Client: What surface of this HEPN domain protein from Methanobrevibacter does my nanobody cover?

Target: MGFDWNKFYDVGIFLLDYSDKEEYQRSGIGRLYYACFGESRLYYEKAFLSVLPSKDSHSILIATLENSIYEEEQELGEYLHKLRNSRNRADYGVKLKRYDVNNSRNNAKLILKLLDEFYRNPVRPI

Starting nanobody: EVQLVESGGGLVQAGGSLRLSCAASGSISSAFQSGWYRQAPGKQRVVVASIRLGDIKEYSNSVKGRFTISRDNAKNTVYLQMNSLKPEDTAVYYCWLFTLSGEKYWGQGTQVTVSS

Co-folded model of the target and the binder:
């Protein structure tokens, strides 16, 4: 088994709770995103029976999910897209907006909850 | 900039057929995925068909067995063959495409109207 991307979620939450200083908040959002991206990629590889291209994999994953024939995957893609936008601001933005921090917590939790639900109740037929 | 232009829509009787075309201004041979969604007035959009790299095709349950997606790389065109049309298929049909570089493109839509 490979790395457990849920451990990045734990690190992300730790960083957000450890300090209100921007460097911890920005880093926490980054870990939350990579946890959700990693778990969503694992879902994609199993559900779509294919491997993401190595280049632009973040954009391709999100676009593929957002344009799925299954509404459940569309919802996952939409939340992953929102979380990526918050990560982009945290990594590259001059200002970190307060709603980026709050939305990142909520969106990461929802993404991982959706993926857990997909595990228990598969979206795609066998 | 790649542009997508849909054509082939129109008015047709129930049970009839239409073929939608989505012509791209550039090569589609490296497209990762393309597809069609439809939207009827006052309703949410519905993705009806997609085709991924490797000719992997997927269809919504509402059109499976009746619609066929395909592509012709030489003509840079994606097709949606629609057979056994029903009034419920009435909608504006939009094609979309995204490339291996992650660039996304959408068409302006073509109206399909199926009368009973």
């Amino acid at each position: 088994m490979g790395f457990d991307w849920n451990k990045f979620y734990d690190v992300g939450i730790f960083l957000l709770d450890y300090s209100d200083k921007e460097e911890y908040q920005r880093s926490g959002i980054g870990r939350l995103y990579y946890a959700c991206f990693g778990e969503s990629r694992l879902y994609y590889e199993k559900a779509f029976l294919s491997v993401l291209p190595s280049k632009d994999s973040h954009s391709i994953l999100i676009a593929t999910l957002e344009n799925s024939i299954y509404e459940e995957e569309q919802e996952l893609g939409e939340y992953l897209h929102k979380l990526r936008n918050s990560r982009n601001r945290a990594d590259y933005g001059v200002k970190l907006k307060r709603y980026d921090v709050n939305n990142s917590r909520n969106n990461a939790k929802l993404i991982l909850k959706l993926l857990d639900e997909f595990y228990r109740n598969p979206v795609r037929p066998i | 900039e790649v542009q997508l232009v849909e054509s082939g829509g129109g008015l047709v009787q129930a049970g009839g057929s239409l073929r939608l075309s989505c012509a791209a201004s550039g090569s589609i041979s490296s497209a990762f995925q393309s597809g069609w969604y439809r939207q009827a007035p006052g309703k949410q959009r519905v993705v009806v068909a997609s085709i991924r790299l490797g000719d992997i095709k997927e269809y919504s349950n509402s059109v499976k067995g009746r619609f066929t997606i395909s592509r012709d790389n030489a003509k840079n065109t994606v097709y949606l063959q629609m057979n056994s049309l029903k009034p419920e298929d009435t909608a504006v049909y939009y094609c979309w495409l995204f490339t291996l570089s992650g660039e996304k493109y959408w068409g302006q839509g073509t109206q399909v109207t199926v009368s009973s």

Consultant: It covers the target helix bearing I60, A63, T64, E66 and N67, along with F48 on another helix and loop residues including P53, I69 and R124. Numbering is sequential along each chain, with no antibody scheme. All structures and binding effects here are predictions, and none is a measurement.

Client: Trial 1 changes the binder's CDR3 with W96M+F98L.

Consultant: Predicted binding is weaker. Binder W96 lies against target N67, and F98 against target I60, A63 and T64. With both rings replaced by smaller side chains, the model finds no reliable placement, and neither change can be blamed alone.

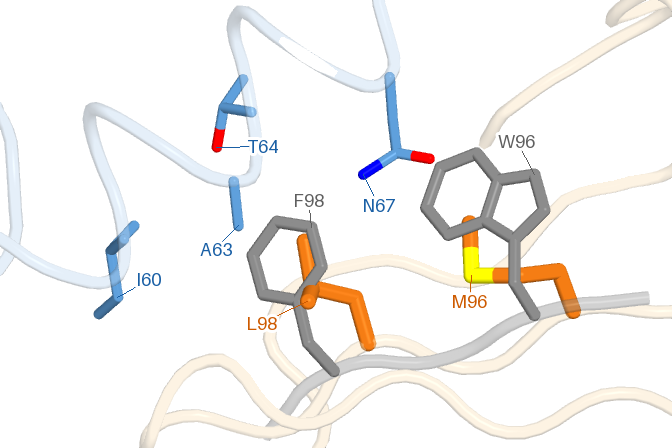
Binder F98L and W96M near target I60, A63, T64 and N67, with old side chains gray, new ones orange and target residues blue. Dashes in these pictures mark polar contacts in a single prediction; the discussion ignores those that don't recur across predictions.

Client: What does Y59D+L100A+S101G do in trial 2?

Consultant: The prediction is essentially level, so the parent sequence stays. Shortening CDR3's L100 gives up contact with target P53, while binder positions 59 and 101 only graze the target before and after. That leucine contact seems dispensable here.

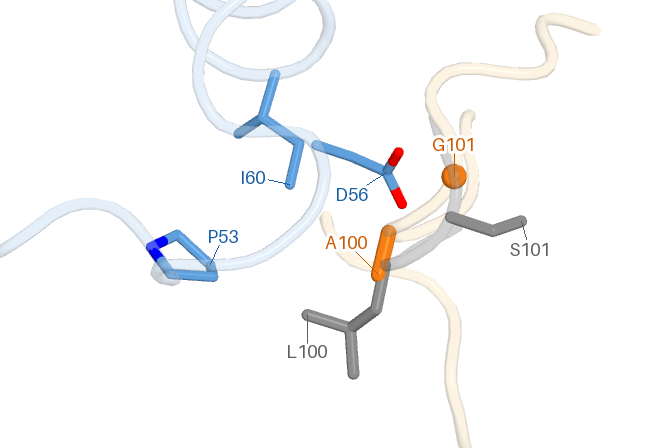
Binder L100A and S101G with target P53, D56 and I60.

Client: Trial 3 combines R52V+F98M+L100D.

Consultant: It comes out far behind in the prediction, with no dependable pose. In the parent sequence, CDR2's R52 rests against target F48 and hydrogen-bonds to its backbone, which a valine side chain cannot do. The binder's hydrophobic contacts at F98 and L100 are altered too, so the cause is uncertain.

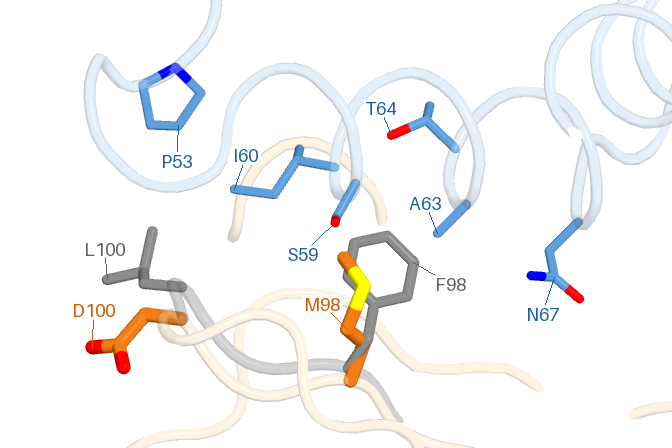
Binder F98M and L100D with target P53, I60, A63 and T64.

Client: And F32W+K57T+S101R in trial 4?

Consultant: Predicted binding is stronger, and this becomes the parent sequence. In CDR1, W32 keeps phenylalanine's contacts with target P53 and I60 and adds a hydrogen bond to target T64. Binder Y37 also gains one to target N67. Binder position 57 makes no lasting contact and 101 only brushes target D56, so tryptophan is the likeliest contributor, though it is not isolated.

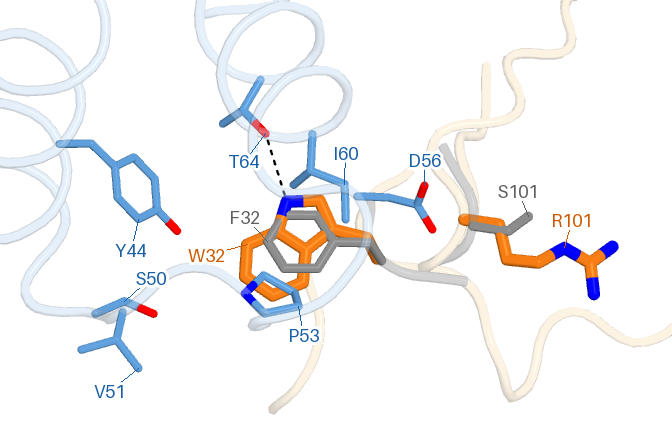
Binder F32W and S101R with target P53, D56, I60 and T64.

Client: Trial 5 applies W32Y+F98I.

Consultant: The predicted effect is positive, and both changes carry forward. Binder Y32 still covers target P53 and I60, but hydrogen-bonds to target Y44 instead of T64. Binder I98 keeps target A63 while losing T64 and N67. Elsewhere, binder R52 gains a hydrogen bond to target S50, and binder L100 leaves target P53. The new polar contacts may outweigh the lost packing.

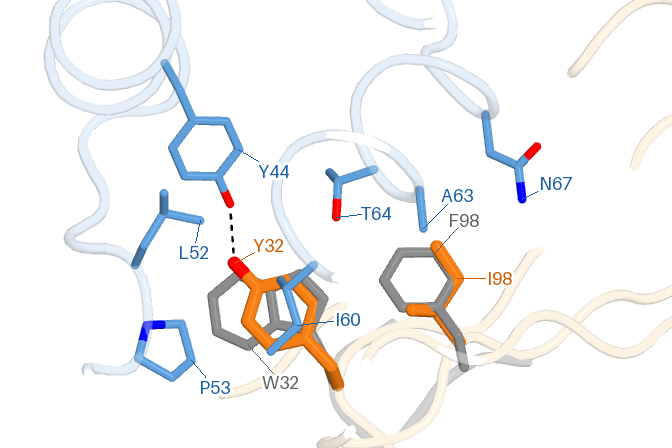
Binder W32Y and F98I with target Y44, P53, I60, A63 and T64.

Client: How does Q33G+L100W fare in trial 6?

Consultant: Predicted binding is about the same, and neither change is kept. Binder W100 reaches target P53 and binder I98 meets target N67, while glycine removes Q33's faint contact with target T64. Extra contact does not necessarily improve a design.

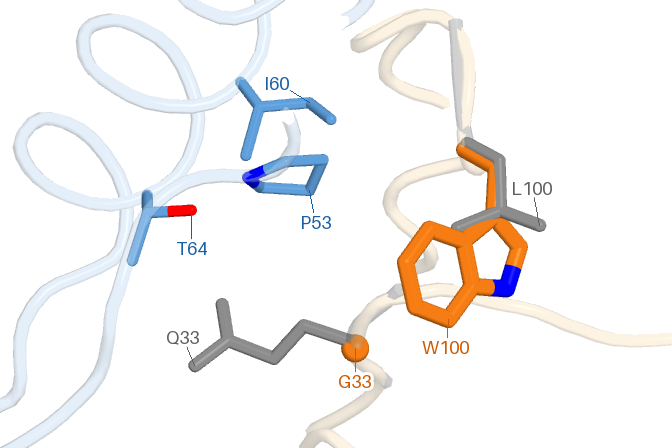
Binder L100W and Q33G with target P53, I60 and T64.

Client: Trial 7 puts I98Y+R101P+G102S into CDR3.

Consultant: This is much less likely to bind, by the model, which cannot settle on a pose. Tyrosine adds bulk where binder I98 meets target A63. Proline and the loss of glycine restrict a binder loop that skims target S59 and I60. Either crowding or an altered loop shape could be responsible.

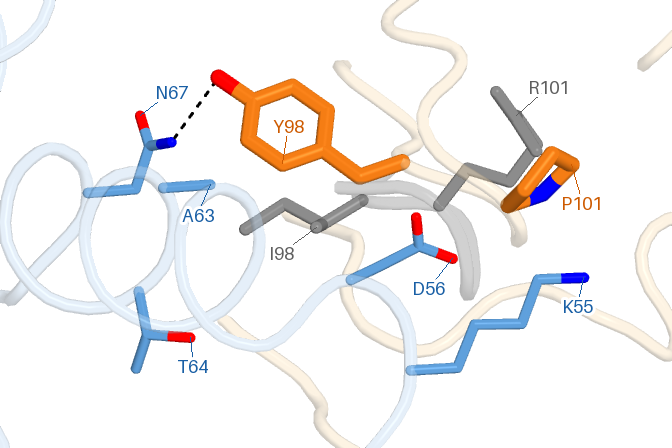
Binder I98Y and R101P with target D56, A63, T64 and N67.

Client: What about E58I+G102S in trial 8?

Consultant: Predicted binding is far weaker, with no trustworthy placement. CDR2's E58 forms a salt bridge with target R124, which uncharged isoleucine cannot replace. However, G102S also appears in the previous trial, so it may share the blame.

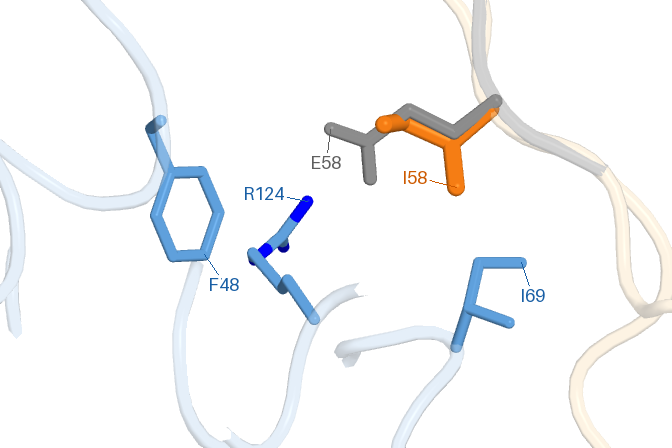
Binder E58I, laid onto the parent sequence's pose, with target F48, I69 and R124.

Client: Trial 9 pairs Y32Q+R52K.

Consultant: The predicted effect is strongly negative. Binder Q32 retains target I60 but loses P53 and the hydrogen bond to Y44. Binder K52 still lies against target F48, without arginine's hydrogen bonds to that backbone and to target S50. New contacts from binder Q33 to target T64 and binder I98 to target N67 do not compensate. Keeping the positive charge is apparently insufficient in this pair.

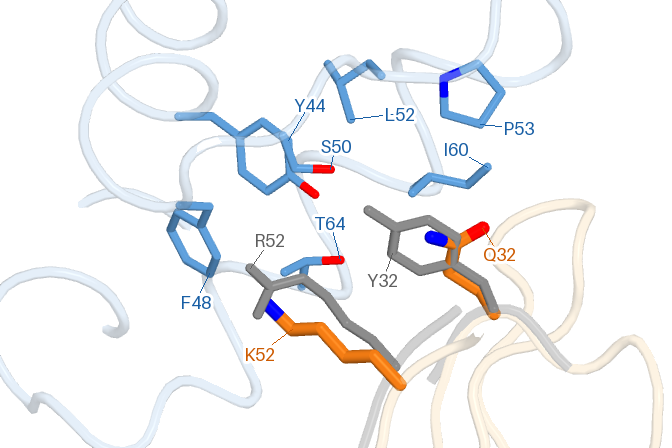
Binder Y32Q and R52K with target Y44, F48, S50, P53 and I60.

Client: Trial 10 is Q33S+L53G, in CDR1 and CDR2.

Consultant: It comes out ahead in the prediction and becomes the parent sequence. Binder Q33 only grazes target T64, and neither S33 nor either residue at binder position 53 makes steady contact. The contacts do not explain this gain.

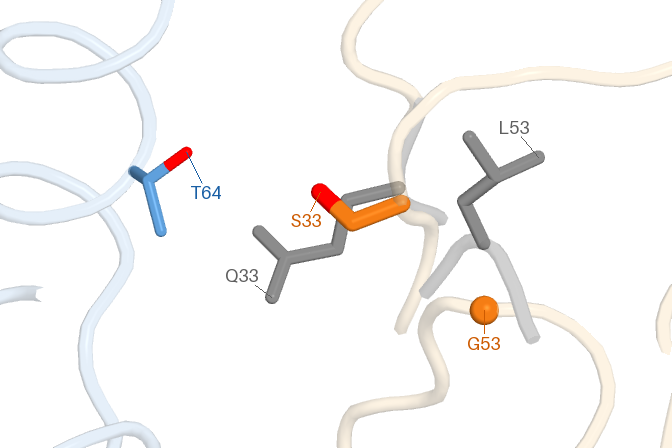
Binder Q33S and L53G with target T64.

Client: What follows from S34L+L100W in trial 11?

Consultant: The variant is less likely to bind, by the model. Binder W100 again reaches target P53, while CDR1 position 34 has no steady contact either way. Since L100W is part of a neutral pair in trial 6, the bulkier L34 is suspect, although the backgrounds differ.

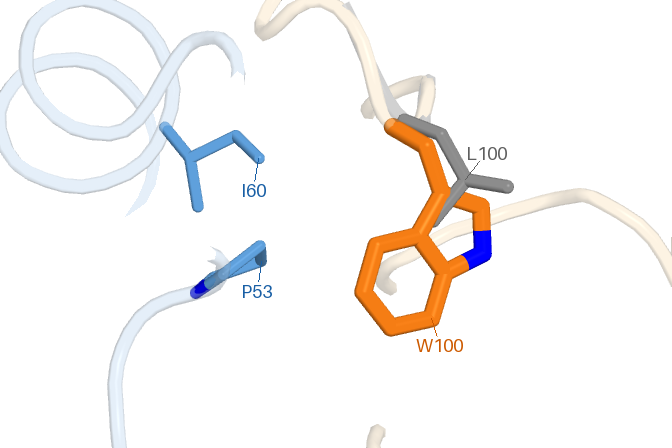
Binder L100W with target P53 and I60.

Client: Trial 12 uses R52K+Y59W.

Consultant: Predicted binding is much weaker. Binder K52 hydrogen-bonds to target Y44 but abandons target F48 and S50, while binder position 59 still just brushes target I69. This points toward arginine, whose broad, flat tip can donate hydrogen bonds in several directions.

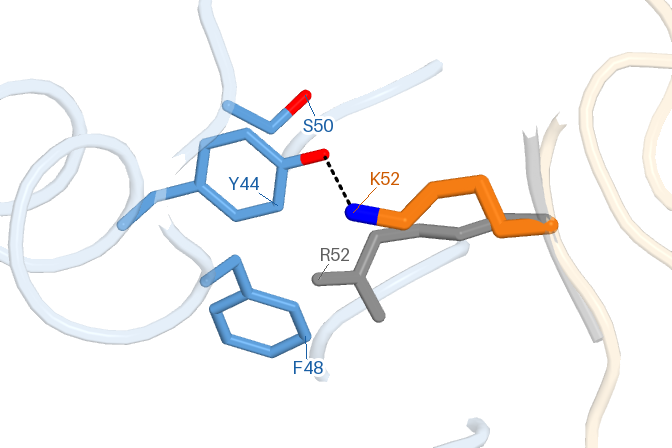
Binder R52K with target Y44, F48 and S50.

Client: And W96K+I98V in trial 13?

Consultant: The predicted effect is roughly neutral, so the parent sequence stays. Binder K96 keeps target N67 and hydrogen-bonds to the backbone of target E66, while binder V98 keeps only target A63. The pose shifts: binder Y32 trades target Y44 and P53 for A63, and binder V47 leaves target S68. Binder S33 gains hydrogen bonds to the target's A63 backbone and N67, so the gains may offset the losses.

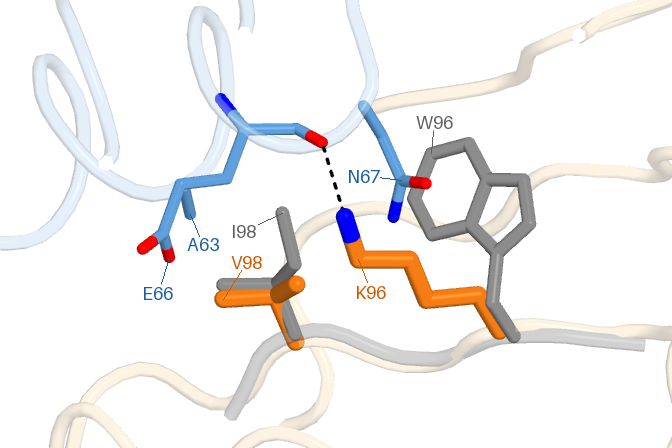
Binder I98V and W96K with target A63, E66 and N67, the old binder laid onto the new pose.

Client: Trial 14 brings R52T+R101V+K104V.

Consultant: It falls far behind in the prediction. Short binder T52 loses target F48 and S50 and merely skims Y44. In CDR3, V104 loses lysine's salt bridge to target E66 and most contact with A63, while position 101 stays peripheral. The losses at 52 and 104 are both plausible causes.

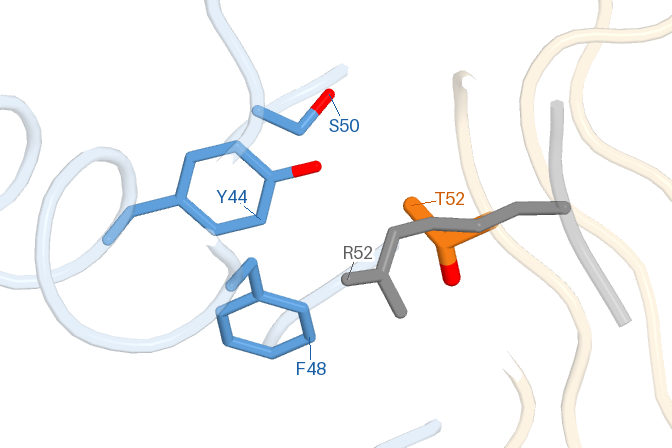
Binder R52T with target Y44, F48 and S50.

Client: What does I56H+K104H do in trial 15?

Consultant: Binding is predicted to be far weaker. Binder H104 keeps target A63 but loses the E66 salt bridge, as suits a shorter, mostly uncharged side chain. In CDR2, H56 loses a faint contact with target S50, and R52 loses its hydrogen bond there. Binder I98 gains target T64, apparently too little to compensate.

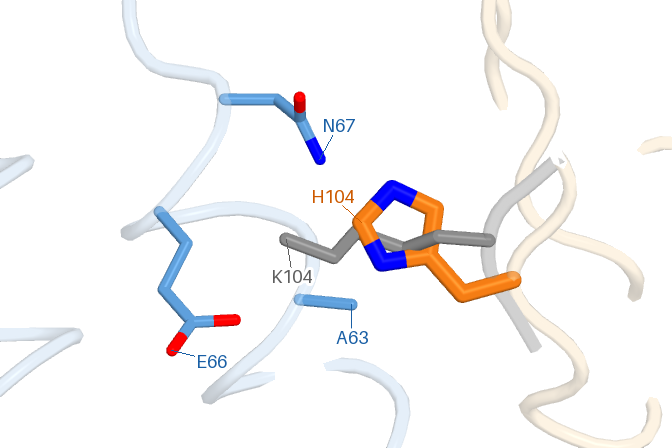
Binder K104H with target A63, E66 and N67.

Client: Trial 16 introduces Y32L+L100P.

Consultant: The predicted effect is large and negative. Like glutamine before it, binder L32 keeps target I60 but loses Y44 and P53, suggesting that a ring matters here. Binder P100 remains marginal, though it may reshape CDR3. Binder R52 also loses its bond to target S50 and sits near the like charge of target R124.

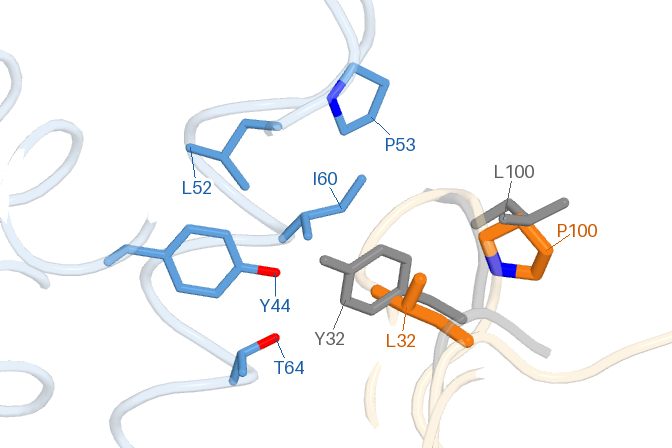
Binder Y32L and L100P with target Y44, P53 and I60.

Client: How about S50N+E58N+L100G in trial 17?

Consultant: By the model, it is far less likely to bind, and no pose is convincing. Binder S50 and L100 have only light contacts in the parent sequence, whereas neutral N58 cannot keep the salt bridge to target R124. That echoes trial 8, again without isolating the change.

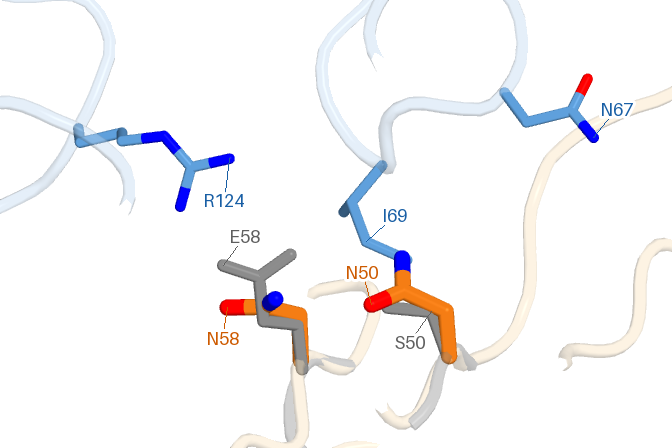
Binder E58N and S50N, laid onto the parent sequence's pose, with target N67, I69 and R124.

Client: Which design is best overall?

Consultant: The one from trial 10, carrying F32Y+Q33S+L53G+K57T+F98I+S101R. Its predicted binding is far stronger than the starting nanobody's, and its modelled interface is confident.

Final nanobody: EVQLVESGGGLVQAGGSLRLSCAASGSISSAYSSGWYRQAPGKQRVVVASIRGGDITEYSNSVKGRFTISRDNAKNTVYLQMNSLKPEDTAVYYCWLITLRGEKYWGQGTQVTVSS

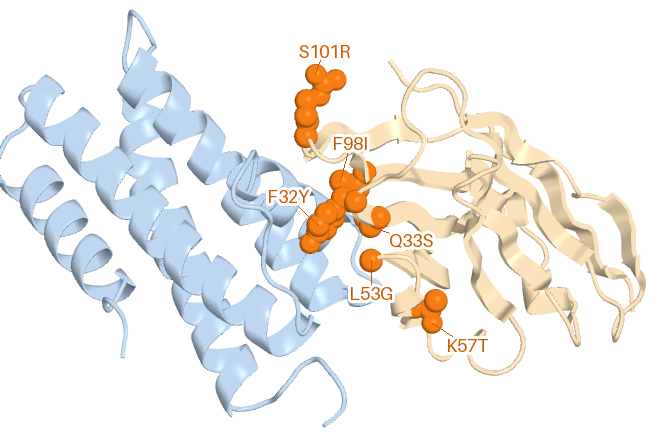
The final complex, with the target pale blue, the binder pale orange and side chains that differ from the start as orange spheres.

Client: What does this target want from a binder?

Consultant: The predictions favor an aromatic ring at binder position 32 over target P53 and I60, particularly tyrosine, which also bonds to target Y44. They favor binder R52 against target F48 and S50, acidic binder E58 opposite target R124, and basic binder K104 opposite target E66.

Binder I98 offers a compact hydrophobic surface to target A63 and N67. Binder W96 also covers target N67, though lysine is tolerated alongside V98 in a shifted pose. Framework V47, never varied, lies against target N67, S68 and I69.

The predictions argue against replacing R52, even with lysine, removing either salt bridge or losing the ring at 32. CDR3 prolines and G102S also warrant caution, and bulk at binder position 100 brings no evident benefit. Because every trial combines changes, these single-position preferences remain inferences.